The target is a bacterial helix-turn-helix conjugative transposon-like domain-containing protein.

Target sequence: MKNNRLLPYETIVQAASGEPEAVGTVLQYYRRRIQCAARVNGRIDQDTEDYITQTLLTAIFKFRFGR

Starting nanobody, numbered sequentially along the chain: QVQLQESGGGLVQPGGSLRLSCAASGFNFSFYVMYWVRQAPEKGLEWVSTISPDGSYIYYKDSVKGRFTVSRDNAKNTLYLQMNSLKPEDAAQYYCAKYSASYIYDSSNLLSGLYRGQGTQVTVSS

The predicted pose of the binder on its target:
């Protein structure tokens, strides 16, 4: 049950620069969504979970030069 | 089954160079963001560099930027760290690392939650 609705802009910016603590915060914010998307036959599929996580990280890196 | 094997460490003088390698197996290396982290005696783990799966996004800790270059060869499942202009403060055990969601979600510290190899020692002495 997640109730954090927004990430602070500065946390996203820090994650986009590769900062480990900010990356961790972003991943924990998306934890439940990632796990939900990684379910196969009612169970979290570890390979799918890792793939979604890597895709999210790559997308965050692209975000670096937004306004 | 997942394995990361670091190599290429050694003893160098200040100003010297070393090239570290990390051989990966047991997972689809080309799909993973990869990291270099290091640990000096009596210090915690320290992030050094990050490289995206296709190599198009690369980041460095400020103190190594301009001196270290990370690269990867996805055909050989190998991660590299070229270290130039080495300083005494660069001496550490160097690890290549990757995320696993299960590791990061069970840890209060992002770096300790990364899966790492055994490491390779870099020593810098005059």
């Amino acid at each position: 049950m997640k109730n954090n609705r927004l990430l602070p802009y500065e946390t996203i910016v820090q994650a986009a620069s590769g900062e480990p603590e900010a990356v961790g915060t972003v991943l924990q914010y998306y934890r439940r969504r990632i796990q939900c998307a990684a379910r196969v036959n009612g169970r979290i599929d570890q390979d799918t979970e890792d793939y979604i996580t890597q895709t999210l990280l790559t997308a965050i890196f692209k975000f670096r030069f937004g306004r | 089954q997942v394995q990361l094997q670091e190599s290429g460490g050694g003893l160098v003088q200040p100003g010297g160079s070393l090239r570290l390698s990390c051989a990966a197996s047991g997972f689809n290396f080309s799909f993973y963001v990869m990291y270099w982290v290091r640990q000096a005696p009596e210090k915690g783990l320290e992030w050094v560099s990050t490289i995206s799966p296709d190599g198009s996004y690369i980041y460095y800790k400020d103190s190594v930027k301009g001196r270290f270059t990370v690269s990867r060869d996805n055909a050989k499942n190998t991660l590299y760290l070229q270290m130039n202009s080495l300083k005494p403060e660069d001496a550490a055990q160097y690890y290549c690392a990757k995320y696993s969601a299960s590791y990061i979600y069970d840890s209060s510290n992002l770096l300790s939650g990364l899966y790492r190899g055994q490491g390779t020692q870099v020593t810098v002495s005059s």

All structures and changes in binding described here are computed predictions, not measurements.

## Mutant 1: F31R and Y99V

The binder bearing F31R and Y99V is predicted to engage the target about as tightly as the starting design, which remains the reference. Arginine rests against target Y51 just as phenylalanine does. In CDR3, valine trades the tyrosine's packing on target V23 and L27 for contact with L57 and a backbone hydrogen bond to Q54, perhaps an even exchange.

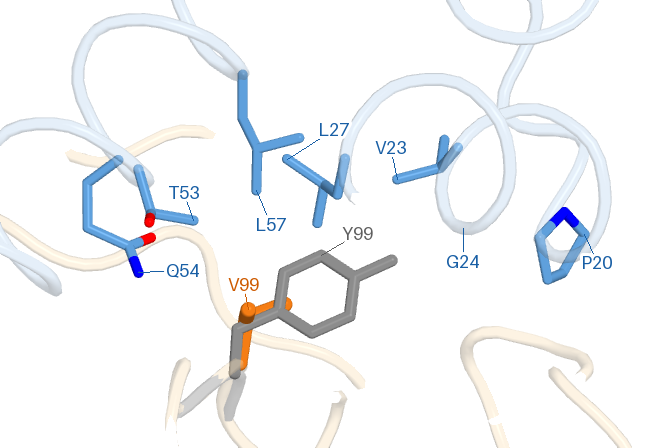
Y99V near target V23, L27, Q54 and L57, with the old side chain gray, the new one orange and target residues blue. Each close-up shows one of several predicted models, with close polar atoms joined by dashes; the text counts only contacts that most of the models share.

## Mutant 2: V33Y and Y59A

Grafting V33Y and Y59A onto the reference loosens its predicted grip. In the reference, binder V33 lies against target L57 and F61, while binder Y59 hydrogen-bonds to the target backbone at A16 and F61. The mutant cannot be placed with confidence, so crowding at position 33 and lost bonds at 59 are only possible explanations.

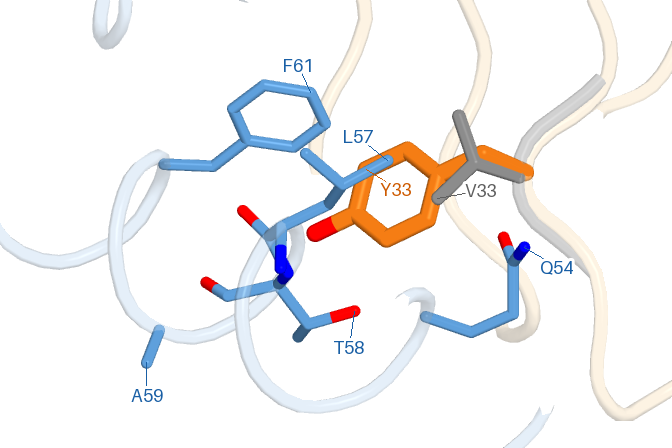
V33Y laid onto the reference pose, beside target Q54, L57, T58 and F61.

## Mutant 3: Y99V and Y105W

With Y99V and Y105W in the binder, predicted affinity rises, and this mutant becomes the reference. Where tyrosine 105 touches target L27 and R31, tryptophan also reaches Q28 and I34, hydrogen-bonds to E49 and bonds through its backbone to R31. Its indole offers a broad nonpolar face and an NH donor, a plausible match for a greasy patch bordered by a carboxylate.

Valine repeats its earlier exchange, while binder I104 and L110 lose their packing on target L27 and G24, respectively. Since Y99V brings no gain in mutant 1, tryptophan is the likelier contributor, although neither is tested alone.

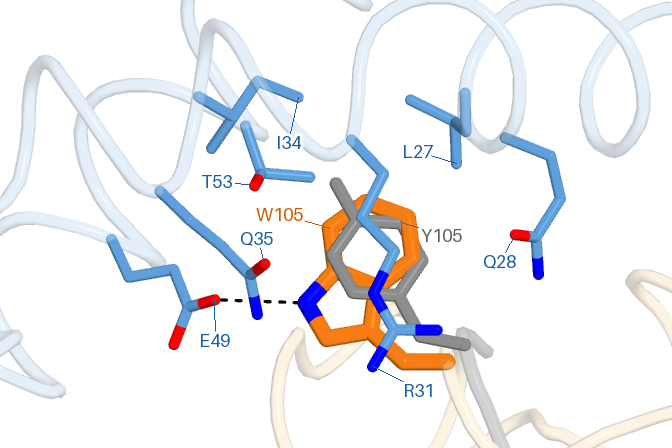
Y105W among target L27, Q28, R31, I34 and E49.

## Mutant 4: Y57N and I104L

The Y57N and I104L substitutions seem to help predicted binding, and both pass into the reference. In CDR2, asparagine gives up the tyrosine's contact with target K62, but stays against F61 and hydrogen-bonds to its backbone. Nearby, binder D54 forms a salt bridge and S56 a hydrogen bond with target K62, possibly because the ring is out of the way. Leucine 104 keeps a backbone bond to target Q28 and restores packing on L27. Either site could supply the gain.

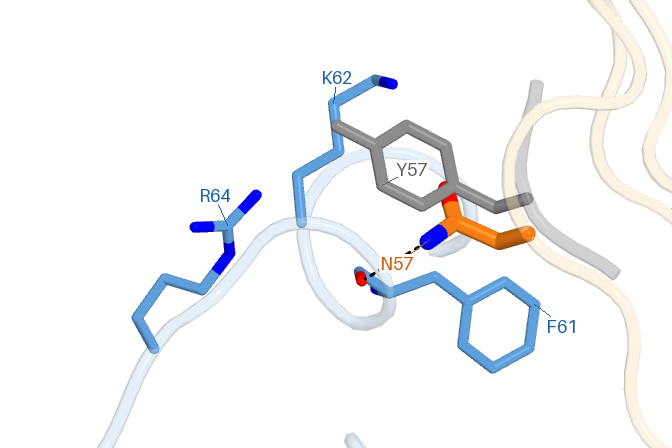
Y57N beside target F61, K62 and R64.

## Mutant 5: Y59A and L110V

The binder bearing Y59A and L110V is expected to engage the target less tightly than the reference does. Tyrosine 59 covers target S17, G18 and F61 and bonds to the backbone of A16; alanine, with neither ring nor hydroxyl, only grazes S17 and G18. Valine 110 keeps target P20 and G24 but exchanges nonpolar V23 for charged E21. The bonds to target K62 also disappear.

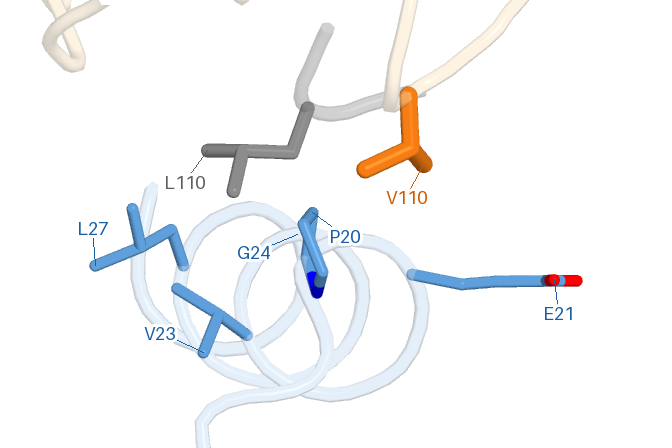
L110V near target P20, E21, V23 and G24.

## Mutant 6: Y35A and S56G

Grafting Y35A and S56G onto the reference greatly loosens its modelled grip. Neither new residue keeps a steady contact with the target. Serine's hydrogen bond to target K62 goes, as does the salt bridge from binder D54. Tyrosine 35 only brushes target V23, L57 and F61, but it may support the surrounding binder surface in a way alanine cannot.

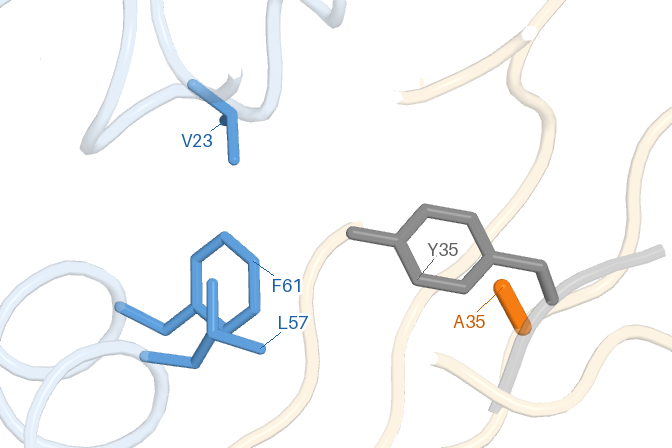
Y35A facing target V23, L57 and F61.

## Mutant 7: V33D and W105Y

When V33D and W105Y enter the binder, computed affinity falls sharply. Aspartate finds a salt bridge with target R64 but abandons valine's packing on L57 and F61, a nonpolar surface likely to disfavor a charge. Tyrosine 105 loses the contact with target I34 and the bond to E49. The whole binder also shifts, which makes the two effects hard to separate.

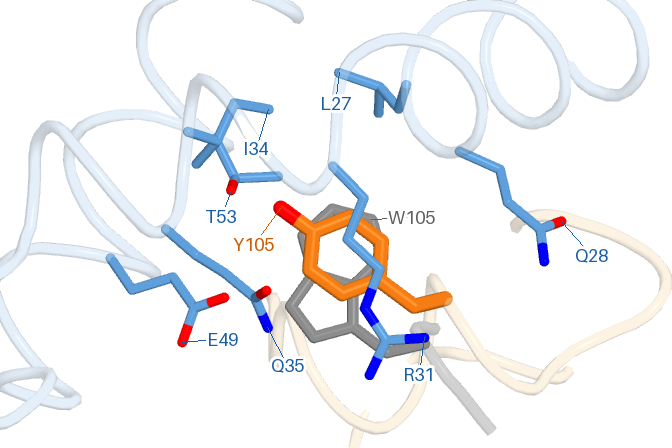
W105Y near target L27, R31, I34 and E49.

## Mutant 8: Y32F and L110V

The Y32F and L110V pair seems to hurt predicted binding badly. Phenylalanine keeps the contact with target Q54 and adds D50, while valine meets target P20, V23 and G24 as leucine does. Elsewhere, binder P53 parts from target T58, and binder V99 from target L57. These modest changes do not readily explain so large a loss.

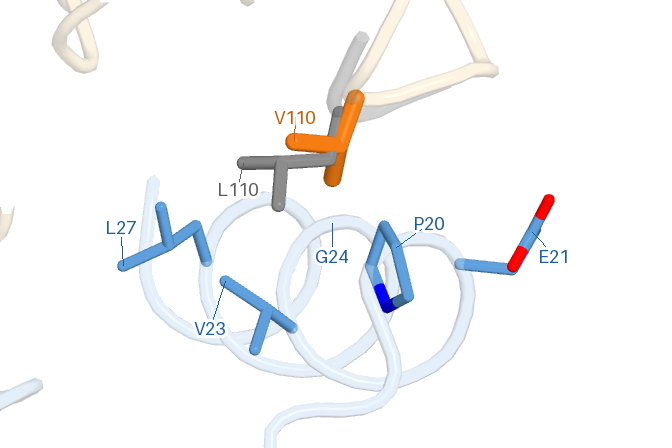
L110V against target P20, V23 and G24.

## Mutant 9: S100G and W105Y

The binder bearing S100G and W105Y is modelled as engaging the target far less tightly than the reference does. Position 100 only skims target D50 with either residue, though glycine may make the loop more flexible. At 105, the tryptophan's entire network gives way to a hydrogen bond with target Q35, and neighboring binder L104 loses its backbone bond to target Q28.

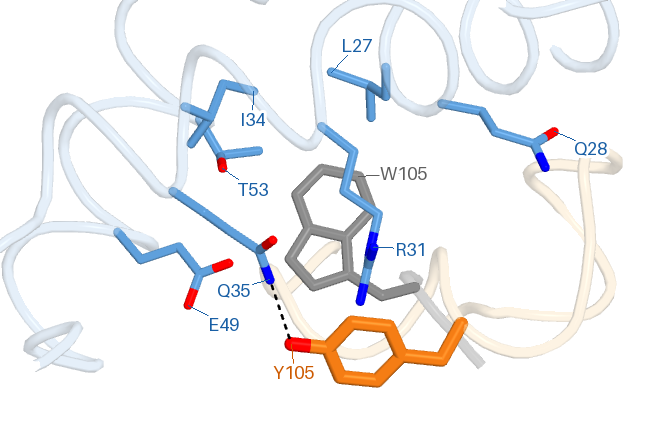
W105Y with target Q28, R31, Q35 and E49.

## Mutant 10: V33N and N109S

Grafting V33N and N109S onto the reference improves its predicted grip, making this mutant the new reference. Asparagine 33 preserves valine's backbone bond to target Q54 and its packing on L57 and F61, then adds side-chain hydrogen bonds to Q54 and T58. A compact, neutral amide appears to satisfy the polar rim of this patch without giving up its nonpolar floor. Position 109 makes no lasting target contact before or after, so the contacts point to V33N, though an indirect effect of serine remains possible.

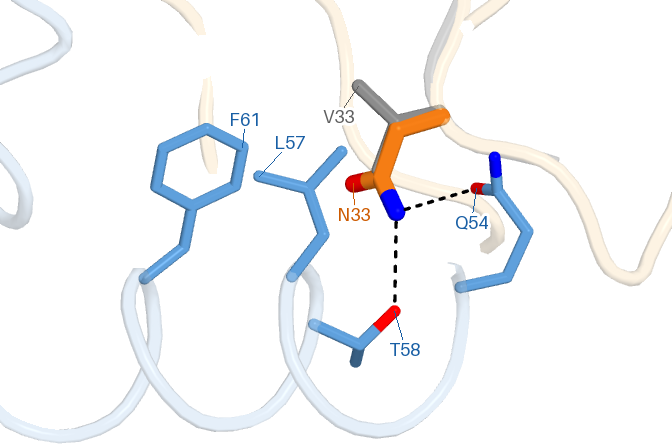
V33N among target Q54, L57, T58 and F61.

## Mutant 11: F31Y and N33I

With F31Y and N33I in the binder, predicted affinity drops steeply. Tyrosine retains the ring contacts with target Y51 and Q54 and adds a hydrogen bond to T55. Isoleucine still lies against target L57 and F61 but makes none of asparagine's bonds to Q54 and T58, and binder V99 also loses its bond to Q54. Nonpolar bulk seems a poor replacement for this polar network.

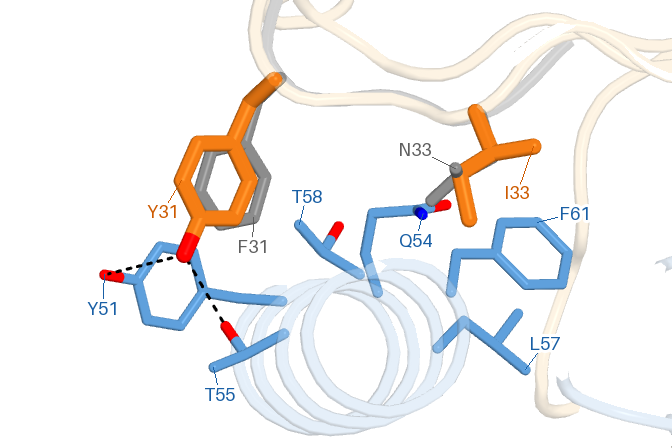
N33I and F31Y near target Y51, Q54, T55, T58 and F61.

## Mutant 12: Y35W and N57W

The Y35W and N57W substitutions are predicted to hurt binding severely. Tryptophan 35 settles against target F61, which the tyrosine scarcely reaches. Tryptophan 57 leans on target K62, giving up asparagine's contact with F61 and the bond to its backbone. This resembles the original tyrosine at 57 and suggests that a short polar residue fits better, although bulk at 35 may also cost something.

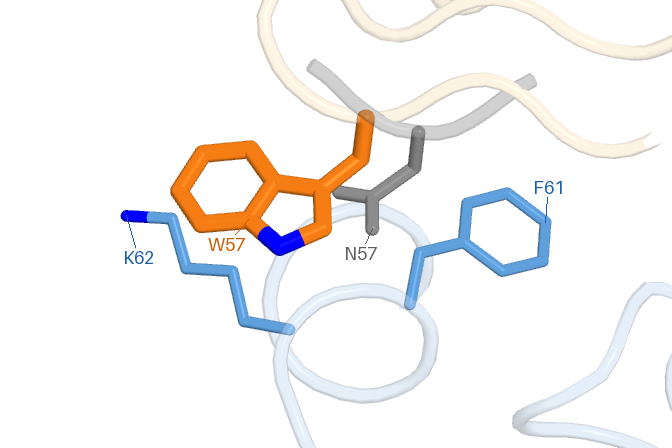
N57W beside target F61 and K62.

## Mutant 13: L104Y and W105Y

The binder bearing L104Y and W105Y is expected to hold the target much less tightly than the reference does. Tyrosine 104 lies along target L27 and Q28 and bonds to the backbone of G24, but lacks leucine's backbone bond to Q28. Tyrosine 105 retains only the packing against target R31. A pair of smaller rings apparently cannot stand in for leucine and the indole.

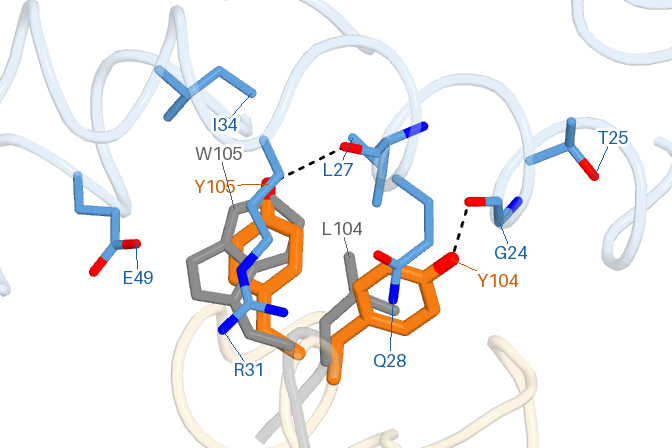
W105Y and L104Y near target G24, L27, Q28 and R31.

## Mutant 14: S102L and L104M

Grafting S102L and L104M onto the reference greatly weakens its computed grip. Serine 102 sits at the fringe of target Q46 and E49, polar surroundings that may not suit leucine. Methionine replaces the branched side chain resting on target L27 with a more flexible one. No reliable pose emerges for the mutant, so the cause stays uncertain.

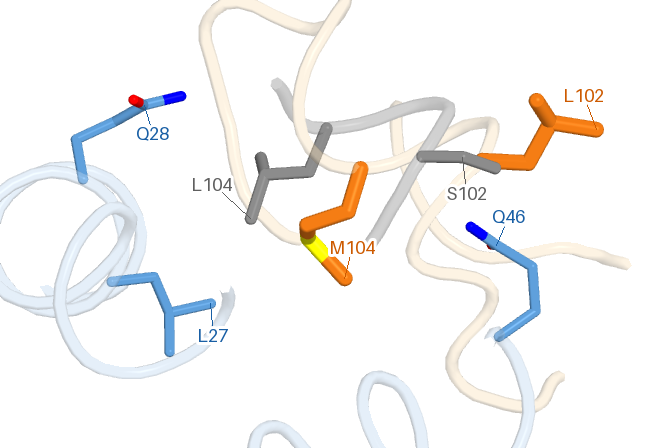
L104M and S102L with target L27, Q28 and Q46.

## Mutant 15: V99I and W105Y

When V99I and W105Y go into the binder, modelled affinity falls a long way. Although larger than valine, isoleucine makes only glancing contacts, losing the backbone bond to target Q54 and firm packing on L57. Tyrosine 105 again keeps only target R31, and binder N33 loses its bond to target T58. Both substitutions may contribute.

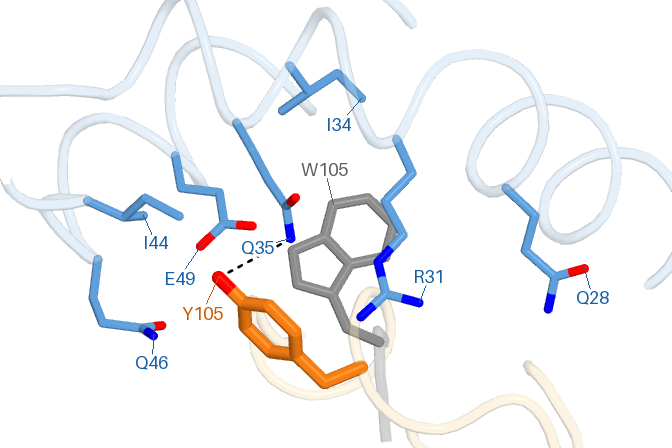
W105Y beside target Q28, R31, I34 and E49.

## Mutant 16: N57W and W105Y

The N57W and W105Y pair seems to do great harm to predicted binding. Tryptophan 57 again leaves target F61, this time for K62 and R64. Tyrosine 105 holds on to target R31 and touches E49, but lacks the hydrogen bond to E49 and the contacts with L27, Q28 and I34. An indole's value appears to depend on where it sits.

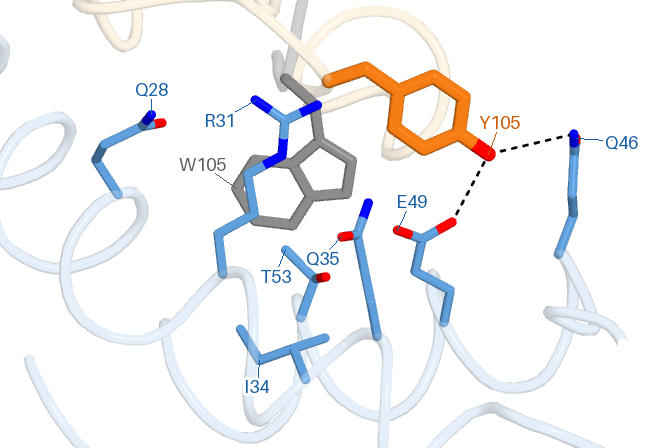
W105Y among target R31, I34, Q46 and E49.

## Mutant 17: Y32F and Y59L

The binder bearing Y32F and Y59L is predicted to engage the target about as tightly as the reference, which is retained. Phenylalanine again adds target D50 to its contact with Q54. Leucine 59 loses target A16 and G18 but still covers S17 and F61, so it may preserve packing that alanine cannot. The tolerance of Y32F here casts suspicion on L110V in mutant 8, without isolating it.

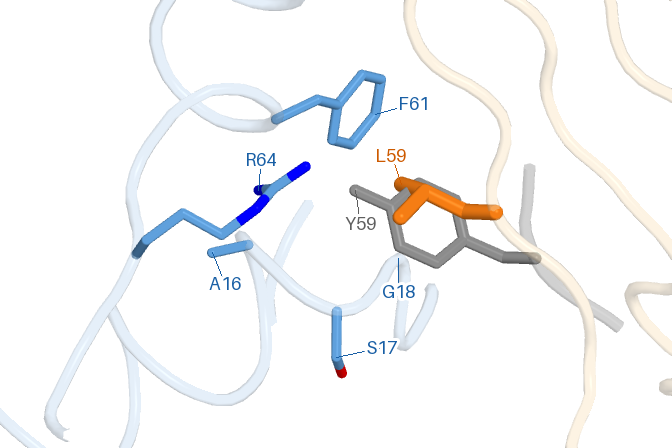
Y59L near target A16, S17, G18 and F61.

## Mutant 18: V99L and W105Y

Grafting V99L and W105Y onto the reference loosens its predicted grip drastically. Leucine 99, like isoleucine, merely brushes its target neighbors and lacks valine's backbone bond to Q54. Tyrosine 105 keeps target R31 and finds a hydrogen bond to T53, but forfeits L27, Q28, I34 and the bond to E49. The new polar contact apparently falls short of the combined losses.

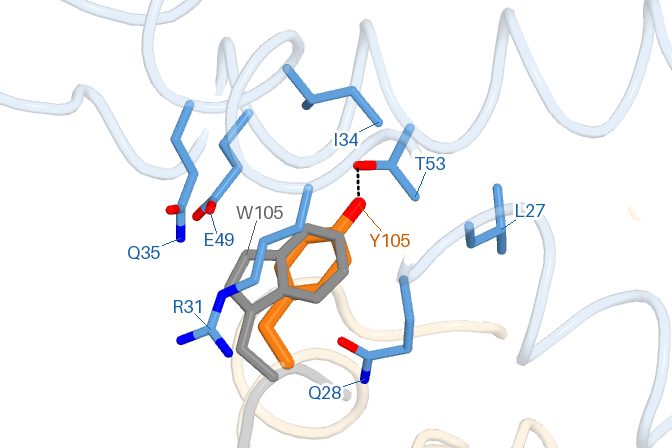
W105Y with target L27, R31, E49 and T53.

## Mutant 19: W105Y and L110F

With W105Y and L110F in the binder, computed affinity falls. Phenylalanine covers target P20, V23 and G24 as leucine does. Tyrosine loses target I34 and E49, but stays against L27, Q28 and R31 and bonds to the backbone of L27. That retained packing may be why the decline is milder than in the other W105Y mutants.

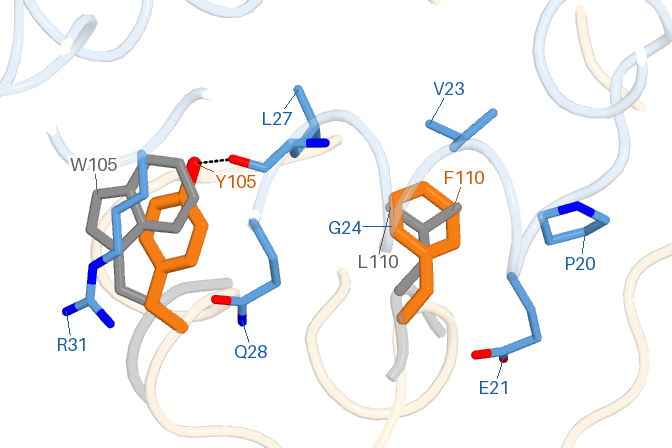
W105Y and L110F near target P20, V23, G24, L27, Q28 and R31.

## What the predictions favor

The best design is mutant 10, which carries V33N, Y57N, Y99V, I104L, Y105W and N109S and is predicted to bind far better than the starting nanobody.

Final sequence: QVQLQESGGGLVQPGGSLRLSCAASGFNFSFYNMYWVRQAPEKGLEWVSTISPDGSNIYYKDSVKGRFTVSRDNAKNTLYLQMNSLKPEDAAQYYCAKVSASYLWDSSSLLSGLYRGQGTQVTVSS

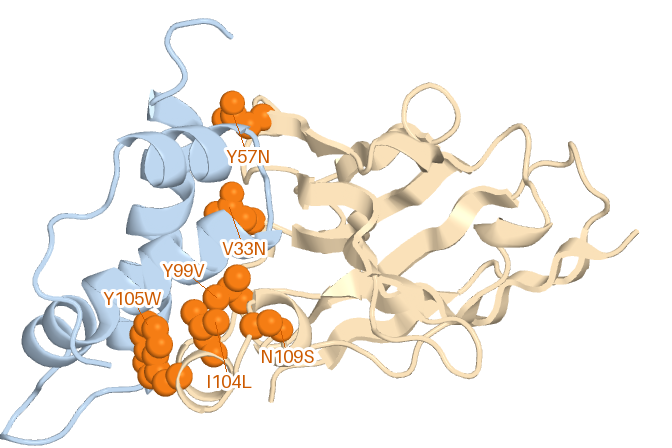
The final complex, with the target pale blue, the binder pale orange and the side chains that differ from the start as orange spheres.

Because substitutions come in pairs, preferences at single positions are inferences. In CDR3, the predictions most consistently favor tryptophan at 105, spanning target L27, Q28, R31 and I34 while bonding to E49. Around it, they favor leucine at 104 against target L27, compact valine at 99 by target Q54 and L57, and leucine at 110 over target P20, V23 and G24.

In the other loops, they favor small neutral amides that both pack and hydrogen-bond: binder N33 beside target Q54, L57, T58 and F61, and binder N57 at the backbone of target F61. Position 59 appears to need a sizable side chain, tyrosine or leucine, over target S17 and F61. Aromatic binder residues at 31 and 32 cover target Y51 and Q54.

The predictions argue against returning to tyrosine at 105, placing charge or extra bulk at 33, putting large rings at 57, enlarging valine 99 or replacing leucine 104. They also disfavor trimming positions 35, 56, 59 or 110. A new hydrogen bond or salt bridge is no guarantee of gain: the favored side chains add polar bonds while keeping their nonpolar packing.